# Designing a minibinder for a DNA-N1-methyladenine dioxygenase

This site on a Pseudonocardiales DNA-N1-methyladenine dioxygenase poses a mixed chemical problem: positively charged side chains lie among hydrophobic patches and a glycine-rich loop. A binder must cover greasy surface without stranding charges or backbone hydrogen-bonding groups.

Target: MTTAWTPSLFGGGETAEDPGVDPAVVPRRIVLDERSWVDLAPAWITGADAWFDAIVAQAPWNQRRRRMYDQEVMEPRLTCGWRIDEAPDPMPAVADALSRHYGVRFDRVGCNYYRHGDDSVAWHGDRVRFTHEAPIVAIVSLGAERRFGLRPLGGGASTRLTVAGGDLLVMGGRCQHDWQHTVPKWPGAGPRVSVTFRHDDPGPRP

Starting 73-residue binder: GLSLMQQLFMALEMYQNVGADDDGDEDEAAEEAKSAALRTEMSELLARMGYKPKDPAEAVRMAMEMKEEAERQ

Here is the predicted structure of the unmutated complex.
């Protein structure tokens, strides 16, 4: 009996591009309010599926505990992170592209792995809001589609977006101060990784 | 009983989870009503603790900052 050799089932070998930024795709701005914005760039990452497969298989995933009132609970997602000078390819090149576009130095990267639709993150603002007046947070999505929610802190209309593998979503201005964001549970969702770039320098003035 | 700080953190936790478990069928108006009630509860709790948030957004921001400070310790 002869066993046929089969290339990788996930898009395979020589035809997969190295993951990277598509230079033809320019982010488009959506104004949330007078001082808050998001940028969207669909399919900003080339080779996104190959990157997804590699990062799921190779990243040092961990599951955090957090204090919930008087108990410890497991966060409903896996995480890992690096300083950019220690991050695996293509993260440094992606951070360089973001830094040139936004005028800040993205020097940290954190990943969330939503293994299935029951993995999620509740409404929050990123902790960088405590050290920056106008922090810029850039999120690359890999893998399956998920909903991404945005809402103002004081009330008013919320917005829900669908983010797909390869998409870039960037939050800027007062978005971390005056708005919250979420990845809600979504029954039947496939696995997704978010790759989030953050900066320590103060960023643009609002 | 729960302390006022514990009640504030519970209200914030509930606020952060409005709509997080429902993904298709709940009316957005109903979700906003739940959120508004929780923002009011956080404002009232902060007032009982001696703080004076100027609006609901400040109340939520104060609650978030206090929770994050507690977690650093």
């Amino acid at each position: 009996m002869t066993t046929a050799w089969t290339p990788s089932l996930f898009g395979g070998g020589e035809t997969a591009e190295d993951p990277g930024v598509d230079p033809a795709v320019v982010p488009r701005r959506i104004v949330l309010d007078e001082r808050s914005w998001v940028d969207l760039a669909p399919a900003w990452i080339t080779g996104a599926d190959a990157w997804f497969d590699a990062i799921v298989a190779q990243a040092p995933w961990n599951q955090r505990r957090r204090r919930m009132y008087d108990q410890e609970v497991m966060e409903p997602r896996l995480t890992c992170g690096w300083r950019i000078d220690e991050a695996p390819d293509p993260m440094p090149a992606v951070a360089d592209a973001l830094s040139r576009h936004y005028g800040v130095r993205f020097d940290r990267v954190g990943c969330n792995y939503y293994r299935h639709g029951d993995d999620s993150v509740a409404w929050h603002g990123d902790r960088v809001r405590f050290t920056h007046e106008a922090p810029i947070v850039a999120i690359v999505s890999l893998g399956a589609e998920r909903r991404f929610g945005l809402r103002p802190l004081g009330g008013g209309a919320s917005t829900r977006l669908t983010v797909a593998g390869g998409d870039l979503l960037v939050m800027g201005g007062r978005c971390q101060h005056d708005w919250q964001h979420t990845v809600p549970k979504w029954p039947g969702a496939g696995p997704r990784v978010s790759v989030t770039f953050r900066h320590d320098d103060p960023g643009p003035r609002p | 009983g729960l302390s006022l700080m514990q009640q504030l953190f519970m209200a914030l936790e509930m606020y952060q989870n409005v709509g997080a478990d429902d993904d298709g069928d709940e009316d957005e108006a109903a979700e906003e009503a739940k959120s508004a009630a929780l923002r009011t509860e956080m404002s009232e709790l902060l007032a009982r603790m001696g703080y004076k948030p100027k609006d609901p957004a400040e109340a939520v921001r104060m609650a978030m900052e206090m929770k994050e400070e507690a977690e650093r310790q």

Structures and outcomes alike are computed; nothing here is measured. Each variant is compared with the working design, the best so far. Substituted residues belong to the binder, and their contact partners to the target.

## 1. Y15A, A57V, R61K

Problem: Y15 lies against target R151 and hydrogen-bonds to L153's backbone. A57 and R61 touch L153, and R61 also bonds to H177's backbone and D178. Are these substitutions predicted to be favourable?

Solution: No, unfavourable. A15 keeps only a backbone bond to R151, V57 grazes the target, and K61 retains D178 but loses H177. The missing hydrogen bonds may share the blame.

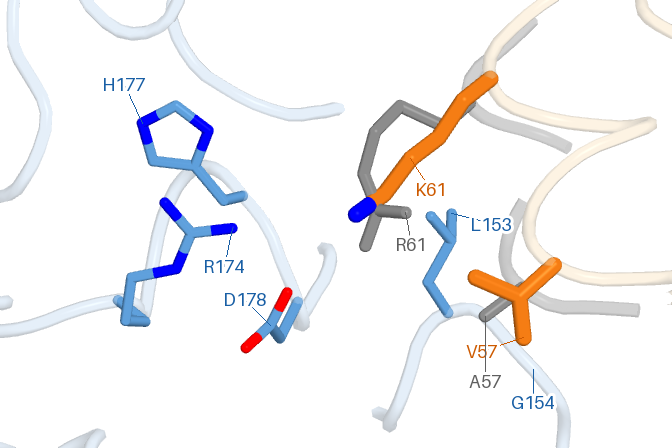
R61K and A57V near target L153, H177 and D178, with old side chains gray, new ones orange and target residues blue. In every panel, a dashed line is a polar contact in that particular model; only those that persist from model to model count as bonds in the text.

## 2. A57L

Problem: A57, in helix 3, rests against target L153. Does leucine help or hurt predicted binding, or is it neutral?

Solution: It hurts, leaving no reliable modelled complex. There may be too little room for leucine.

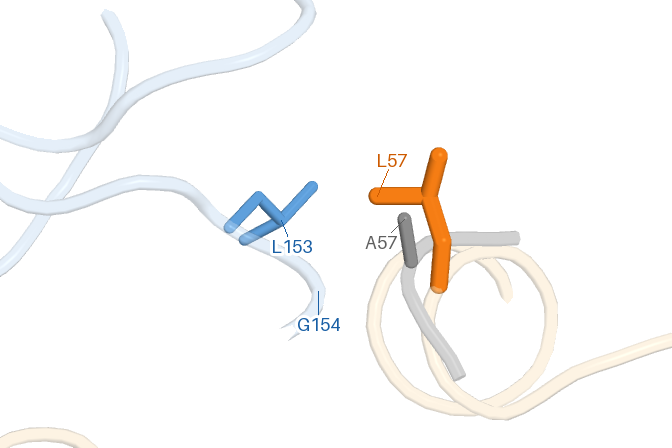
A57L beside target L153 and G154.

## 3. E13D, S35E, R61W

Problem: E13 pairs with target R66 and touches M68, S35 grazes R151, and R61 engages L153, H177 and D178. Do these substitutions improve predicted binding, or are they a liability?

Solution: They are a liability, and the binder's placement becomes uncertain. Tryptophan cannot supply R61's salt bridge, but the cause is not isolated.

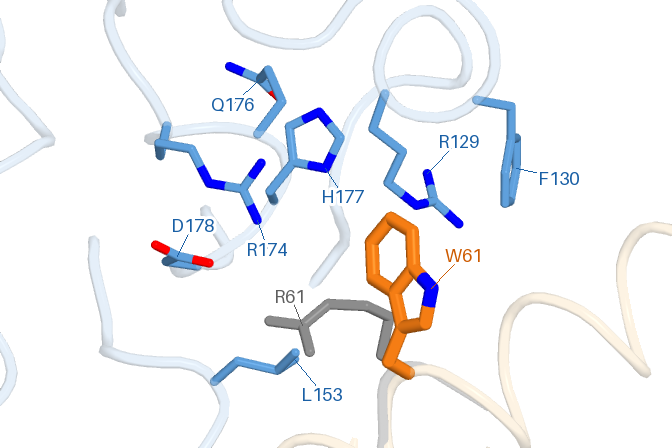
R61W near target L153, R174, H177 and D178.

## 4. E13R

Problem: E13, in helix 1, forms a salt bridge with target R66 and touches M68. Is reversing its charge predicted to be favourable?

Solution: It is about neutral and is not kept. R13 still lies against M68, suggesting that a long side chain suffices without the salt bridge.

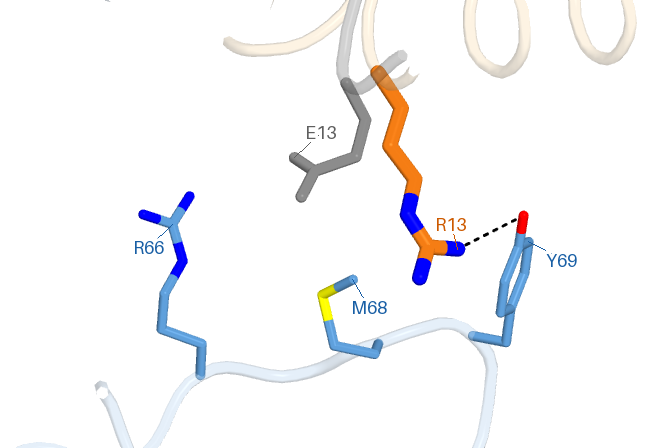
E13R near target R66, M68 and Y69.

## 5. E32R

Problem: E32, in helix 2, skims target G155 and G156. How does arginine rate for predicted binding?

Solution: Roughly neutral, so E32 stays. R32 finds no lasting partner, and this position probably contributes little.

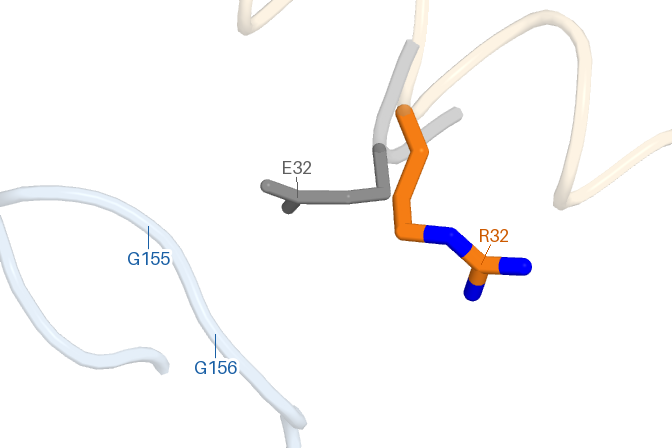
E32R beside target G155 and G156.

## 6. A20V

Problem: Loop residue A20 shares a backbone hydrogen bond with target K185. Is valine a predicted improvement or a liability?

Solution: A large improvement, and this becomes the working design. V20 keeps the bond and nestles against target A122, while binder D23 gains salt bridges to target R147 and R160. The branched side chain probably fills a small hydrophobic gap and steadies the loop.

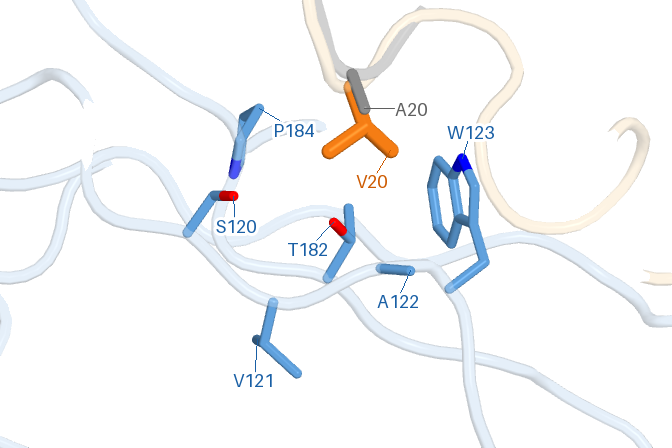
A20V near target V121, A122 and P184.

## 7. V20Q, S35Q, E65I

Problem: V20 contacts target A122 and K185, S35 grazes R151, and E65 now lacks a steady partner. Is this set predicted to be favourable?

Solution: No, unfavourable. Q20 reaches P184 and T182, and Q35 meets R151, but the K185 backbone bond and binder D23's salt bridges vanish. The loop may sit less well, though I65, which brushes F130, could also contribute.

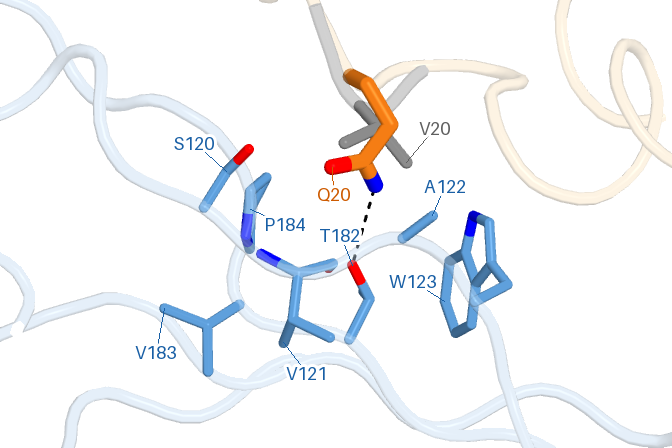
V20Q near target A122, T182 and P184.

## 8. V18E, E31R, A57S

Problem: V18's backbone bonds to target W123, E31 pairs with R160, and A57 now only brushes L153 and G154. Do these substitutions help or hurt in the prediction?

Solution: They hurt greatly, and no dependable binding mode emerges. Repulsion between R31 and target R160 is one plausible contributor.

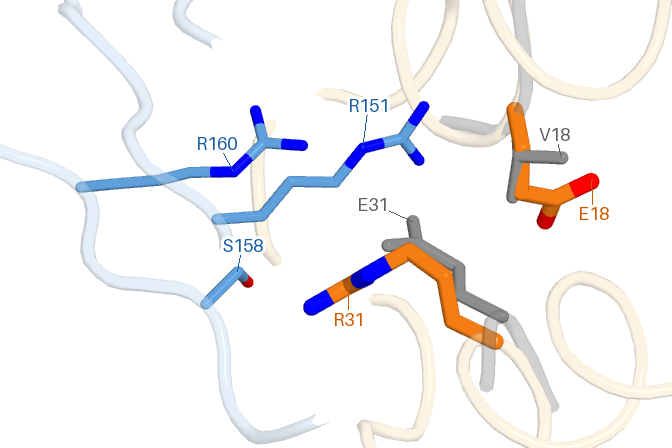
V18E and E31R near target R151, S158 and R160.

## 9. E32W, V60W, E68D

Problem: E32 skims the target's glycine loop, V60 rests on L153, and E68 contacts R127 and F130. Is this set a predicted gain or a liability?

Solution: A serious liability. W32 covers G156, W60 adds Q180, and D68 keeps R127 alone. Binder Q16 loses its bond to target Q180 and D23 its salt bridges, so the added bulk may shift the binder.

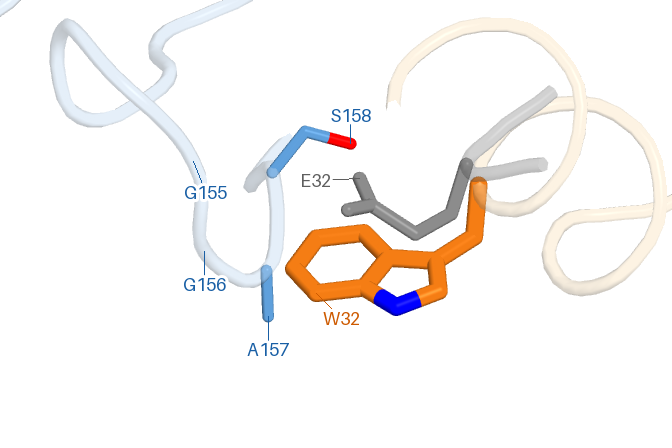
E32W along target G155, G156 and A157.

## 10. M10Y, M64I, E68Q

Problem: M10 now has no steady partner, M64 grazes target R129, L153 and Q180, and E68 pairs with R127 and touches F130. Are these substitutions predicted to be favourable?

Solution: Yes, favourable, and all three enter the working design. Y10 lies against target Y69 and bonds to it through the binder's backbone. I64 touches only lightly, and Q68 disengages. The aromatic contact may explain the gain, but it is not tested alone.

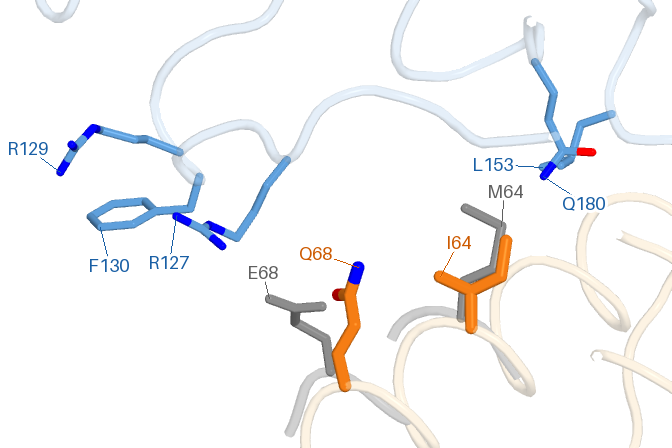
E68Q and M64I near target R127, F130, L153 and Q180.

## 11. K67E

Problem: K67, in helix 3, sits near the like-charged target R66. How does glutamate rate for predicted binding?

Solution: It hurts. E67 forms no lasting salt bridge, and the contacts do not explain the decline.

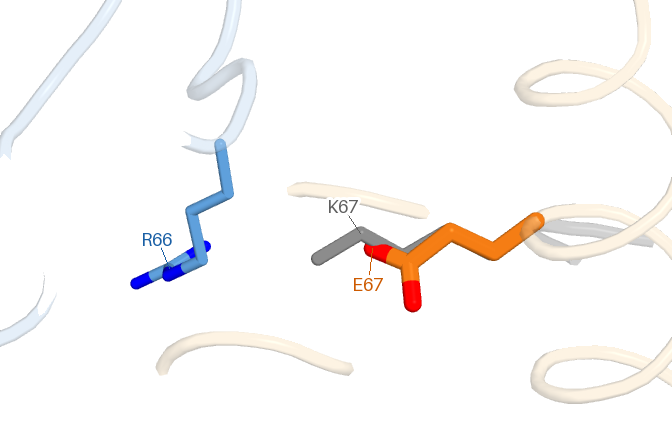
K67E near target R66.

## 12. R39I, E41K, I64M

Problem: R39 lies against target G154 and hydrogen-bonds to its backbone. E41 has no steady partner, and I64 grazes L153 and Q180. Does this set improve predicted binding, or is it a liability?

Solution: It is a major liability. M64 settles against L153 and K41 stays free, while I39 touches G154 without bonding to it. That missing bond may matter, but the three effects are entangled.

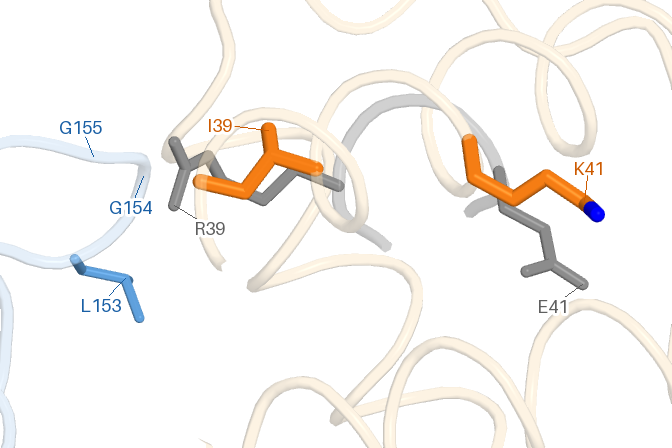
R39I and E41K near target L153, G154 and G155.

## 13. Q16W, V18Q, R61V

Problem: Q16 and V18 bond to target W123 through their backbones, Q16 also bonds to Q180, and R61 engages L153, H177 and D178. Is this combination predicted to be favourable?

Solution: No, strongly unfavourable, with no trustworthy modelled arrangement. Removing the polar side chains of Q16 and R61 together may cost too much.

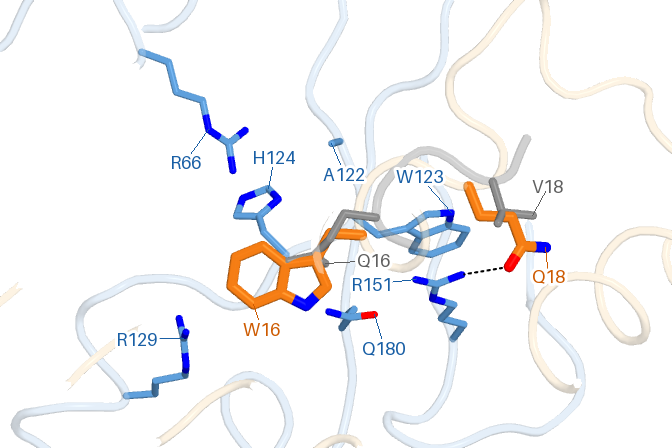
Q16W and V18Q near target W123, R151 and Q180.

## 14. R39I

Problem: R39, in helix 2, touches target G154 and bonds to its backbone. Does isoleucine alone help or hurt predicted binding?

Solution: It hurts greatly, enough to account for variant 12. In both, I39 cannot donate a side-chain hydrogen bond, and binder Y15 switches its bond from target L153 to G154. Glycine exposes its backbone, so a donor probably suits it better than hydrocarbon.

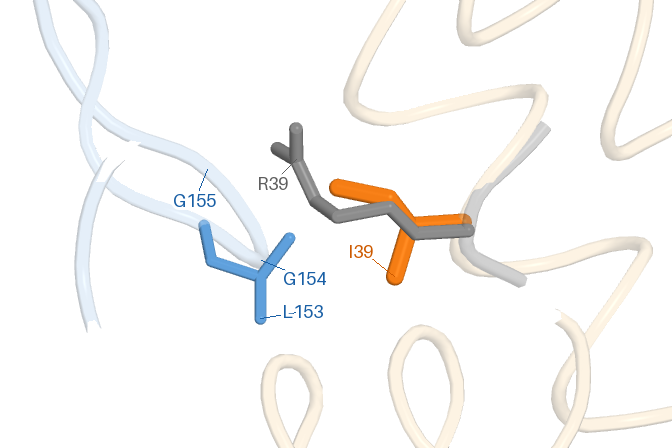
R39I beside target L153, G154 and G155.

## 15. F9E, V20Y, E31Q

Problem: F9 has no steady partner, V20 contacts target A122 and K185, and E31 pairs with R160. Is this set a predicted improvement or a liability?

Solution: A large liability, although Y20 adds contacts with S120 and V121. Q31 loses the salt bridge, which binder E28 takes over, and E9 stays free. The contacts give no clear explanation; losing F9 might weaken the binder's own fold.

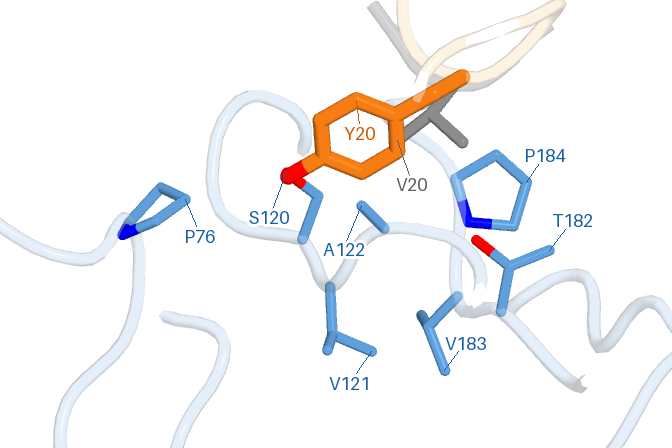
V20Y near target S120, V121 and A122.

## 16. Y15R, V20F, A57P

Problem: Y15 engages target R151 and L153, V20 contacts A122 and K185, and A57 brushes L153 and G154. Are these substitutions predicted to be favourable?

Solution: No, markedly unfavourable, and the modelled placement is unreliable. R15 could repel target R151, F20 could crowd the loop, and proline could distort helix 3.

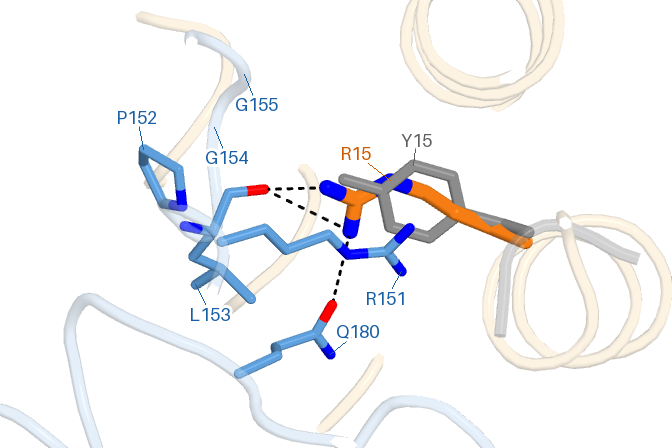
Y15R near target R151, L153 and Q180.

## 17. P56G

Problem: P56, in helix 3, just reaches target G154. How does glycine rate for predicted binding?

Solution: About neutral, so P56 stays. The faint contact disappears, apparently at little cost.

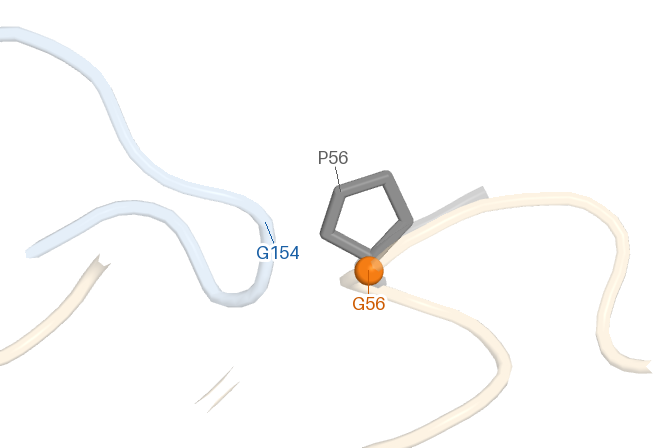
P56G beside target G154.

## What this target wants

The best design is variant 10, carrying M10Y, A20V, M64I and E68Q. Its predicted binding is far better than the starting binder's, and its modelled interface is well defined.

Final sequence: GLSLMQQLFYALEMYQNVGVDDDGDEDEAAEEAKSAALRTEMSELLARMGYKPKDPAEAVRMAIEMKQEAERQ

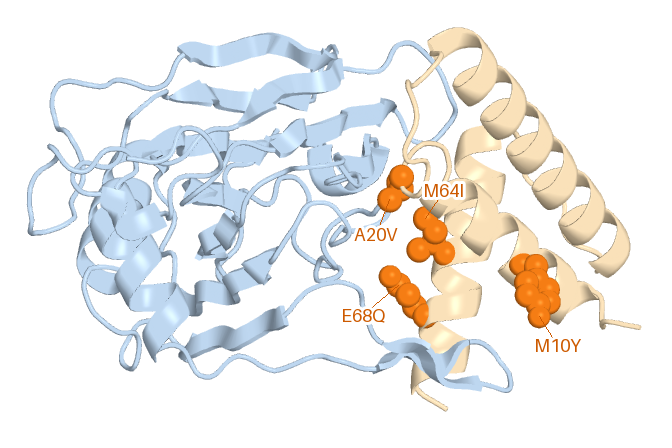
The final complex, with the target pale blue, the binder pale orange and substituted side chains as orange spheres.

The clearest predictions favor compact, hydrophobic valine at binder position 20, against target A122, and arginine at 39, donating a hydrogen bond to target G154's backbone. Position 57 fares best as alanine.

With weaker evidence, from combined substitutions, they favor keeping aromatic Y10 against target Y69, Y15 against R151 and L153, polar Q16 bonded to Q180, acidic E31 opposite R160, and basic R61 at H177 and D178. Binder V60 covers target L153, while the backbones of binder 16, 18 and 20 hold target W123 and K185.

Binder positions 13, 32 and 56 tolerate the single substitutions tried. The predictions argue against isoleucine at 39, leucine at 57 and glutamate at 67, and more tentatively against larger residues at 20 and 60. Extra contacts alone do not ensure better predicted binding, particularly when existing hydrogen bonds are lost.